Designing a nanobody against a Stenotrophomonas TetR/AcrR regulator

A surface that mixes exposed hydrocarbon with charges of both signs sets a binder an awkward chemical problem. Greasy patches need covering, yet any charge buried along the way loses its water and needs a new partner. The mostly helical site considered here, on a TetR/AcrR family transcriptional regulator from Stenotrophomonas, is such a surface, and the binder is a nanobody. Every structure and outcome below is computed, and none comes from a measurement.

The target sequence is: MRKTLLNATHSSSVRVPGILIRETAALIVRNGRSSVTVSEILECSGVSRGAMFHHFYCKQDLIDATFASWLQGFSLDVEQRMRANGLRYGAFTNAYVESVVEGCRRHDVAMLSALIIRLDLAQLPALQWIEWMKKRLATDPSEADDPALKSARLAADGLWLGTLSCPAPANEPKIDTPTPELSAQRCGYGPSHRLF

The starting nanobody is: QVQLQESGGGLVQAGGSLRLSCVASGRSLGFFELVWFRQAPGKERKFVAAILGEFTNYAESVKGRFTISRDNAKNTVHLQMNSLKPEDTAVYYCHSEGLFGGDEYWGKGTQVTVSS

Predicted structure:
């Protein structure tokens, strides 16, 4: 699939990081898990092993960059909705709920369940998500402790968590949890701090 | 759906600078890889620069002279072009592709002409 796009543009071979991130995102969401293999990524993207590791130190570095790219997009979508709703009360919470609902319809928020709930919470994607939420609530402290707004955010979290309860097709593998407790050391120093 | 509109093209002397902009409407660009391509008369469209998240890539012919950047608040991607050469003359196109595939969009292009 991605091989066709790469060939059609002739210049997309120099877009290797973008191709890898996009294909990894699609694989994670489609499979509902972060336990994608290097072989799956290379096969779907049409990128050689050498080209992949020229740009990313290890598979986890690519997974971290993929989540960071998604989180940047999610964060901007929430910010855009905040500007559009113009609310004095619950501007962030309402935008968050709307972004989650739309993300469910577009299947974008399966990234959260695949990477955050099914991974070790000490891994970089979970830490990035936790810090993002803390930072957003800190910019509008009136929302953090308001019971109605907290309840609305928890309900939205229930929506994206719902991707964990979808039955897997009979022939798909179950979600495997990567086990390294400090995965930032899994491949040494890489640019795993690219976003957030 | 996304609509892309380029601006900032024009005529410039060799050694000069231009800044191209591509404004998106319809959706936030945060879920997209943004790419500049260029097409010289009679030639194939060629990659210039791309940005996804904080990752940037450049064609070798423009590396060190061109800088791609994103202004997320204005839903805009920029191409700063310095030390322009006559061979940089082309129509420059803004292109976007969704993070999960699909949703491919192209702008109409903006002409850049570099005179000797």
């Amino acid at each position: 699939m991605r091989k066709t796009l790469l060939n059609a543009t002739h210049s997309s071979s120099v877009r290797v990081p973008g191709i890898l991130i996009r294909e990894t995102a699609a694989l994670i969401v489609r499979n509902g898990r972060s336990s994608v293999t290097v072989s799956e990524i290379l096969e779907c993207s049409g990128v050689s092993r050498g080209a992949m590791f020229h740009h990313f130190y290890c598979k986890q570095d690519l997974i971290d960059a993929t989540f960071a790219s998604w989180l940047q997009g999610f964060s901007l979508d929430v910010e855009q909705r905040m500007r559009a709703n113009g609310l004095r009360y619950g501007a962030f919470t309402n935008a968050y709920v709307e972004s989650v609902v739309e993300g469910c319809r577009r299947h974008d928020v399966a990234m959260l369940s695949a990477l955050i709930i099914r991974l070790d919470l000490a891994q970089l994607p979970a830490l990035q998500w936790i810090e993002w939420m803390k930072k957003r609530l800190a910019t509008d402290p009136s929302e953090a402790d308001d019971p109605a707004l907290k309840s609305a955010r928890l309900a939205a979290d229930g929506l994206w968590l719902g991707t964990l309860s979808c039955p897997a097709p009979a022939n798909e593998p179950k979600i495997d949890t990567p086990t390294p407790e400090l995965s930032a050391q899994r491949c040494g120093y890489g640019p795993s701090h690219r976003l957030f | 759906q996304v609509q892309l509109q380029e601006s900032g093209g024009g005529l410039v002397q060799a050694g000069g600078s231009l800044r191209l902009s591509c404004v998106a409407s319809g959706r936030s660009l945060g879920f997209f890889e943004l790419v500049w391509f260029r097409q010289a008369p009679g030639k194939e469209r060629k990659f210039v620069a791309a940005i996804l998240g904080e990752f940037t890539n450049y064609a070798e012919s423009v590396k060190g002279r061109f800088t791609i950047s994103r202004d997320n608040a204005k839903n805009t991607v920029h191409l700063q072009m310095n030390s322009l050469k006559p061979e940089d003359t082309a129509v420059y196109y803004c292109h976007s592709e969704g993070l999960f595939g699909g949703d491919e969009y192209w702008g109409k292009g903006t002409q850049v002409t570099v005179s000797s």

Residues are numbered sequentially along each chain, not by an antibody scheme. At the start, the binder's Glu33 and Glu97 pair with the target's Arg15 and Arg22, while its Phe31 and Phe100 lie against the target's Trp70. All mutations are in the binder, and each variant is made from the running best and compared with it.

Do glutamine in place of Glu33, glutamate in place of Ala50 and tryptophan in place of Phe55 compromise recognition of the target? Yes, predicted recognition is far poorer. In CDR1, neutral Gln33 hydrogen-bonds to the target's Arg22 but gives up the salt bridges to it and Arg15. In CDR2, Glu50 picks up Arg15, while Trp55 trades the target's Ile21, Phe56 and Ala65 for Pro17. Lost charge pairing and poorer packing are both plausible causes.

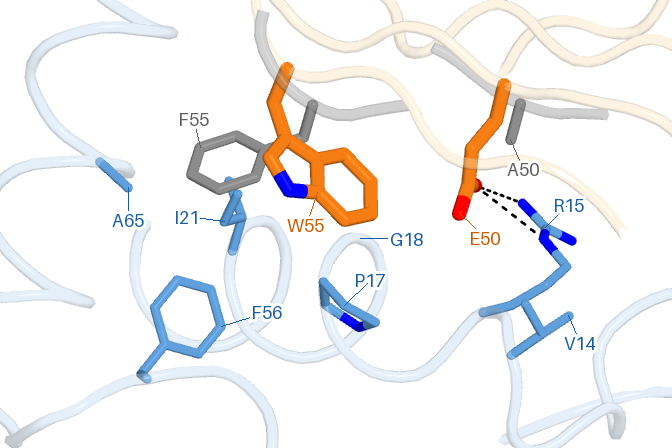
Tryptophan at 55 and glutamate at 50 near the target's Arg15, Pro17, Ile21 and Phe56, with old side chains gray, new ones orange and target residues blue. Throughout, dashed lines are the polar contacts of just the one model drawn; the description keeps to bonds found in a majority of the models.

Would valine in place of Leu52, with aspartate in place of Thr56, bind better or worse? Better, by prediction, and this becomes the running best. The shorter Val52 in CDR2 keeps the target's Gly18 and swaps Ile21 for Pro17. The binder's Leu99 now covers Ile21, and its Arg27 pairs with the target's Asp108. Position 56 has no steady contact before or after, so valine is the likelier contributor, though it is not tested alone.

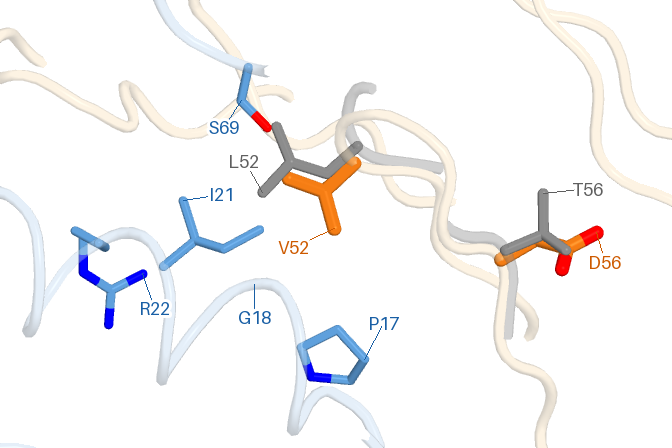
Valine at 52 and aspartate at 56, shown with the target's Pro17, Gly18 and Ile21.

Do proline in place of Ser28 and glutamate in place of Asp103 favour or disfavour binding? The model says they disfavour it. Pro28 in CDR1 adds the target's Asp77 to an existing contact with Leu76, and Glu103 in CDR3 reaches the target's Arg106 for a new salt bridge. However, the binder's Leu99 and Phe100 lose the target's Ile21 and Ser69 respectively, which may outweigh those gains.

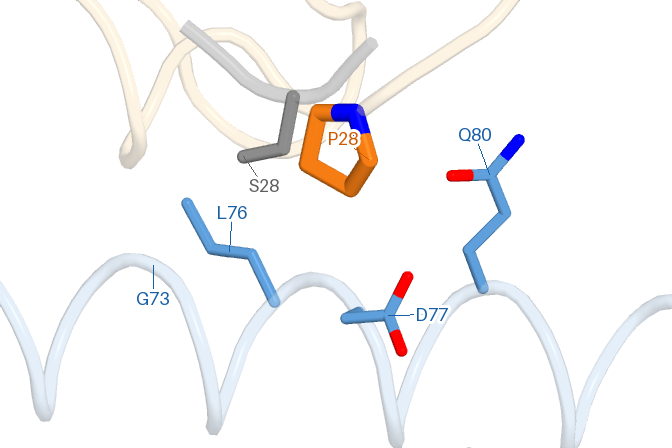
Proline at 28 beside the target's Leu76 and Asp77.

What is the expected effect of tyrosine in place of Ser28, serine in place of Gly30 and tryptophan in place of Leu99? Much weaker binding is expected. Tyr28 still meets the target's Leu76, and Ser30 only grazes the surface. Trp99 in CDR3 leaves the target's Arg22 and spreads from Ile21 to Trp70. The nanobody shifts, and its Phe31 loses the target's Trp70 and Gly73, suggesting that the added bulk displaces useful packing.

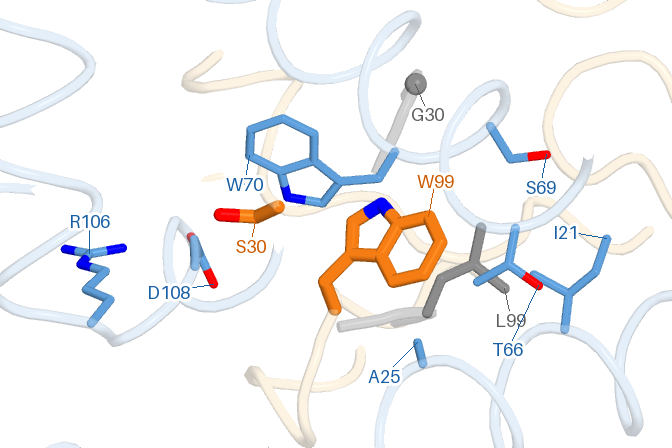
Tryptophan at 99 and serine at 30, with the target's Ile21, Ala25, Trp70 and Arg106.

Where does a variant with aspartate in place of Arg27 and isoleucine in place of Phe100 stand? Far behind the running best in predicted binding. Asp27 in CDR1 turns a like-charge encounter with the target's Arg106 into a salt bridge, but forfeits the one to Asp108. Ile100 in CDR3 abandons the target's Ala25, Ser69, Trp70 and Met111 for Val29 and Asp108, and the pose moves. Losing the broad aromatic ring may be the greater cost.

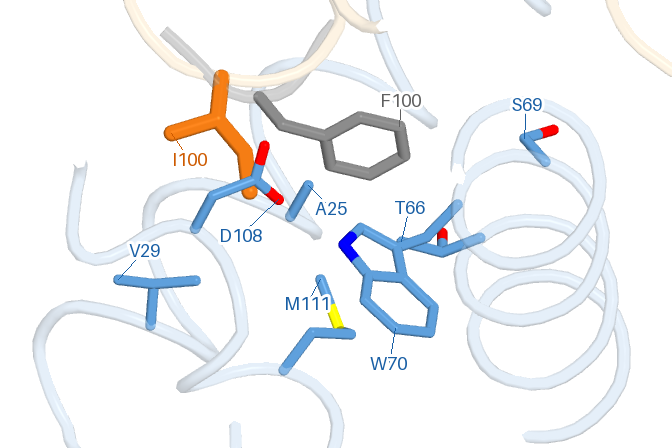
Isoleucine at 100 with the target's Ala25, Val29, Trp70 and Asp108.

Does arginine in place of Glu54 compromise recognition? No, predicted recognition improves, giving a new running best. The CDR2 glutamate had no steady partner, whereas the long, positive arginine forms a salt bridge with the target's Asp61. As the only mutation it earns the credit, probably through that pairing.

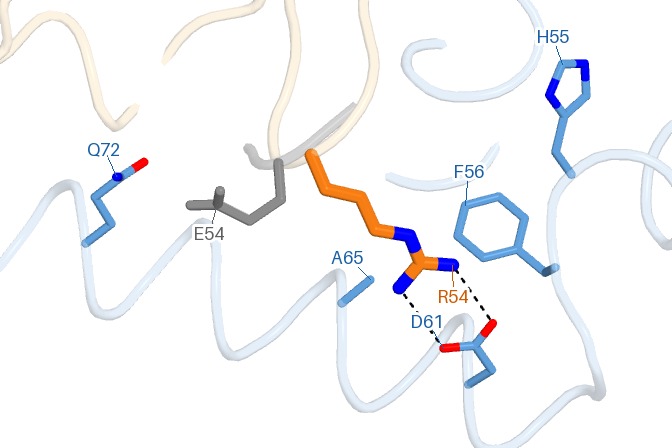
Arginine at 54 with the target's Asp61, His55 and Phe56.

Would glutamate in place of Asn57 bind better or worse? Neither: the prediction is about the same, and the running best stays. Asn57 in CDR2 rests on the target's Val14 and hydrogen-bonds to its backbone. Glutamate exchanges this for packing on Pro17, apparently an even trade.

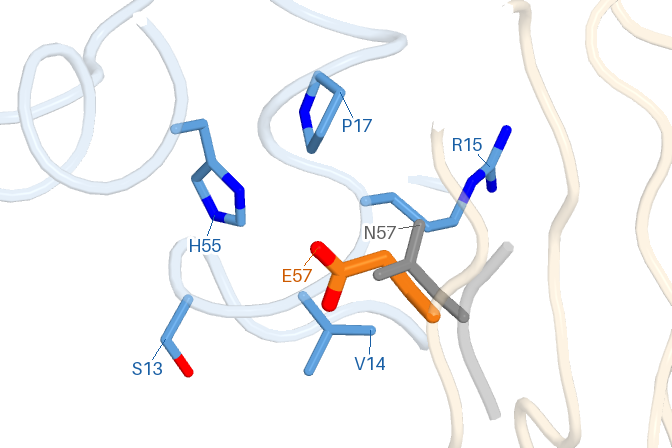
Glutamate at 57 near the target's Val14 and Pro17.

Is binding favoured or disfavoured by proline in place of Ser28, alanine in place of Gly30 and glutamate in place of Asn57 together? Favoured, in the model, and all three are carried forward. Pro28 gives up serine's hydrogen bond to the target's Gly73 backbone but keeps Leu76 and Asp77. Ala30 packs on the target's Gln72, where glycine only brushed the helix. Glu57 now lies on the target's Val14 and Pro17 and hydrogen-bonds to His55 and the Arg15 backbone. Proline and alanine may also stiffen CDR1. Since glutamate alone made no difference, context seems to matter.

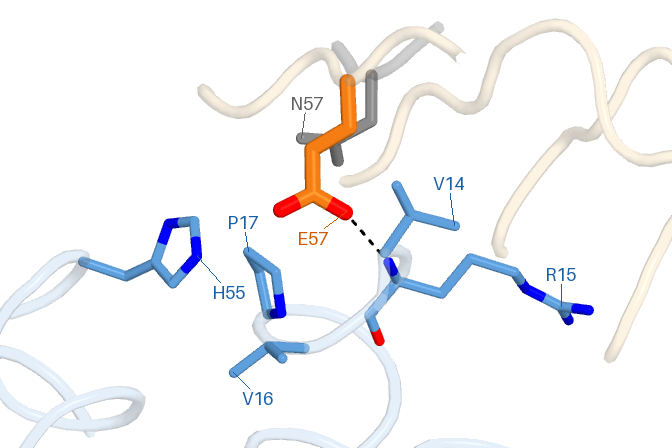
Glutamate at 57 among the target's Val14, Arg15, Pro17 and His55.

What should we expect from isoleucine in place of Phe31 and threonine in place of Arg54? A large predicted loss of binding. Phe31 covered the target's Trp70, Gly73 and Phe74, and Arg54 paired with its Asp61. Neither replacement finds a steady contact, and the pose changes. Removing anchors from both CDR1 and CDR2 probably unseats the nanobody.

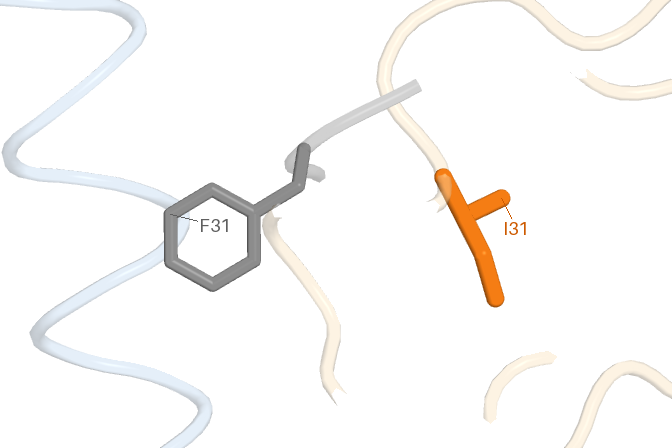
Isoleucine at 31, with the old binder laid onto the new pose and no target residue close enough to draw.

How does a variant with serine in place of Pro28, leucine in place of Val52 and aspartate in place of Glu57 compare? It is predicted to fall far behind. In a shifted pose, Ser28 hydrogen-bonds to the target's Gln80, and Leu52 leaves Pro17 and Gly18 for Ile21, which the binder's Leu99 loses. Asp57 keeps the bond to the target's Arg15 backbone but loses Val14, Pro17 and His55, perhaps for lack of reach. The blame cannot be divided.

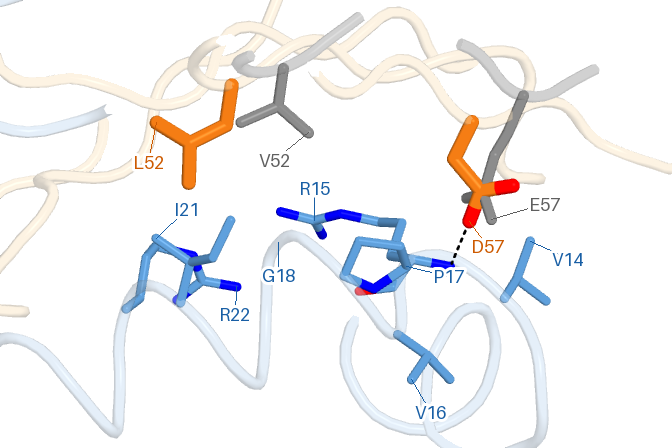
Aspartate at 57 and leucine at 52 with the target's Arg15, Pro17, Gly18 and Ile21.

Does tyrosine in place of Pro28 compromise recognition? Yes, severely, according to the prediction. The large ring settles on the target's Gln80 instead of Leu76 and Asp77. The nanobody moves, and its Ala30 and Phe100 lose the target's Gln72 and Ser69 respectively. This spot seems to suit a compact side chain.

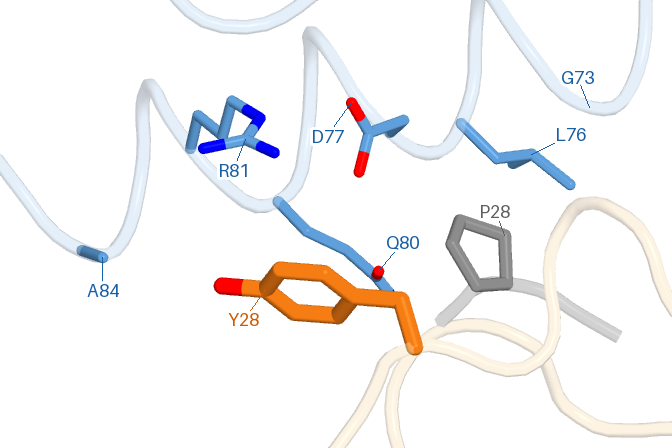
Tyrosine at 28 with the target's Leu76, Asp77 and Gln80.

Would serine in place of Pro28, alone, bind better or worse? Worse, as modelled. Serine makes only glancing contact with the target's Gly73 and Leu76, where proline packed on Leu76 and Asp77. Proline therefore helps in this background, probably through its nonpolar, rigid ring, even though it lost earlier when paired with Glu103.

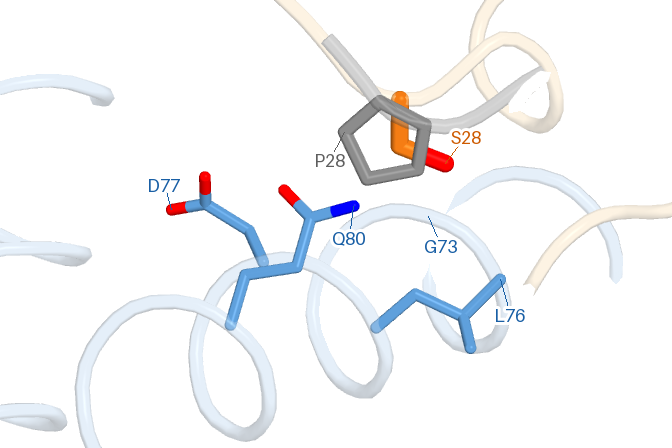
Serine at 28 beside the target's Gly73, Leu76 and Asp77.

Does valine in place of Phe31 favour or disfavour binding? It is predicted to disfavour it. Valine keeps the target's Gly73 but loses Trp70 and Phe74. A glycine leaves a shallow opening on a helix, and phenylalanine appears able to span this one and reach the aromatic neighbours.

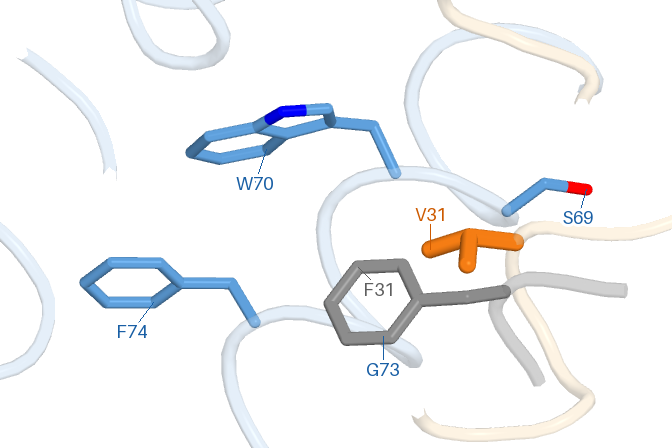
Valine at 31 facing the target's Trp70, Gly73 and Phe74.

What is the expected effect of glutamine in place of Ala30? Binding is expected to drop sharply. Alanine's methyl group sat on the target's Gln72, but the longer, polar glutamine finds no steady partner, and the binder's Glu57 loses the target's Val14. Space may be tight here, although the contacts do not fully explain so large a loss.

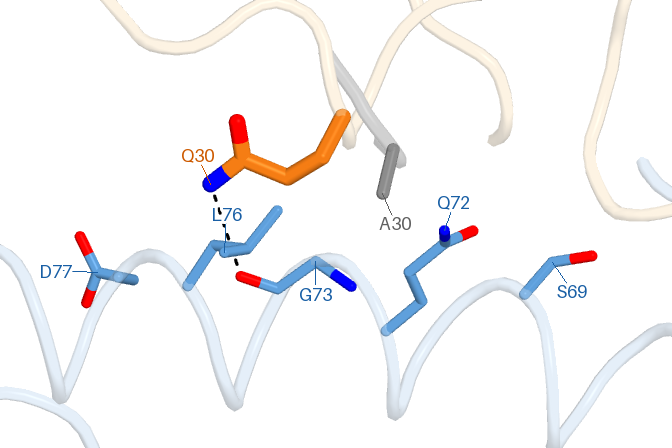
Glutamine at 30 near the target's Gln72, Gly73 and Leu76.

Where do valine in place of Glu57 and glutamate in place of Leu99 leave the design? Far behind in predicted binding, with no reliable pose from which to read new contacts. Valine cannot make glutamate's side-chain hydrogen bonds, and Glu99 puts a charge where leucine covered the target's Ile21 and Arg22. Either could be responsible.

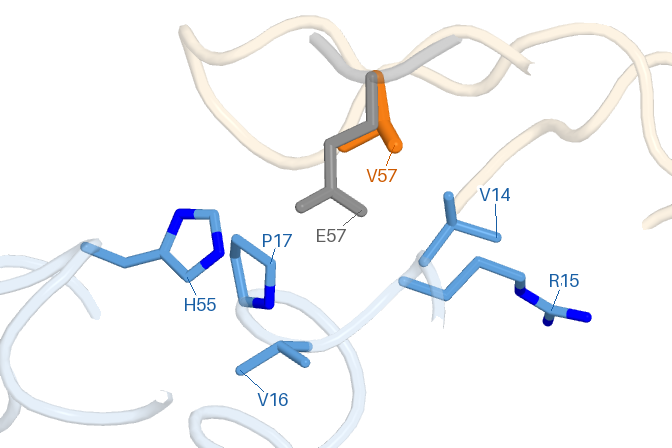
Valine at 57, with the variant laid onto the earlier design's pose beside the target's Val14, Arg15, Pro17 and His55.

The best design overall carries the new residues Pro28, Ala30, Val52, Arg54, Asp56 and Glu57. It is predicted to bind far better than the start, with a confidently modelled interface.

Its sequence is: QVQLQESGGGLVQAGGSLRLSCVASGRPLAFFELVWFRQAPGKERKFVAAIVGRFDEYAESVKGRFTISRDNAKNTVHLQMNSLKPEDTAVYYCHSEGLFGGDEYWGKGTQVTVSS

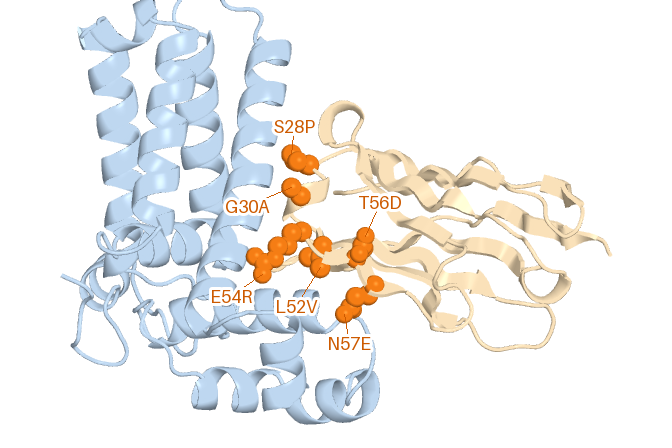
The final complex, with the target pale blue, the binder pale orange and the side chains that differ from the start as orange spheres.

For this target, the predictions favour a hydrophobic centre with matched charges around it. The binder's Phe31 and Phe100 cover the region around the target's Trp70, its Leu99 covers Ile21, and its Val52 and Phe55 meet Pro17. On the polar side, the binder's Glu33 and Glu97 pair with the target's Arg15 and Arg22, its Arg54 with Asp61, and its Glu57 hydrogen-bonds to His55 and the Arg15 backbone. Compact residues, proline at 28 and alanine at 30, suit the target helix bearing Gln72 and Leu76.

The clearest things to avoid are a bulky ring at 28, a long side chain at 30 and a small one at 31. Replacing the binder's Glu33, Phe55, Leu99 or Phe100 also fares poorly in the predictions, though only in combinations. Several losing variants gain a salt bridge while giving up packing, so the models favour new charge pairs that leave the existing fit intact.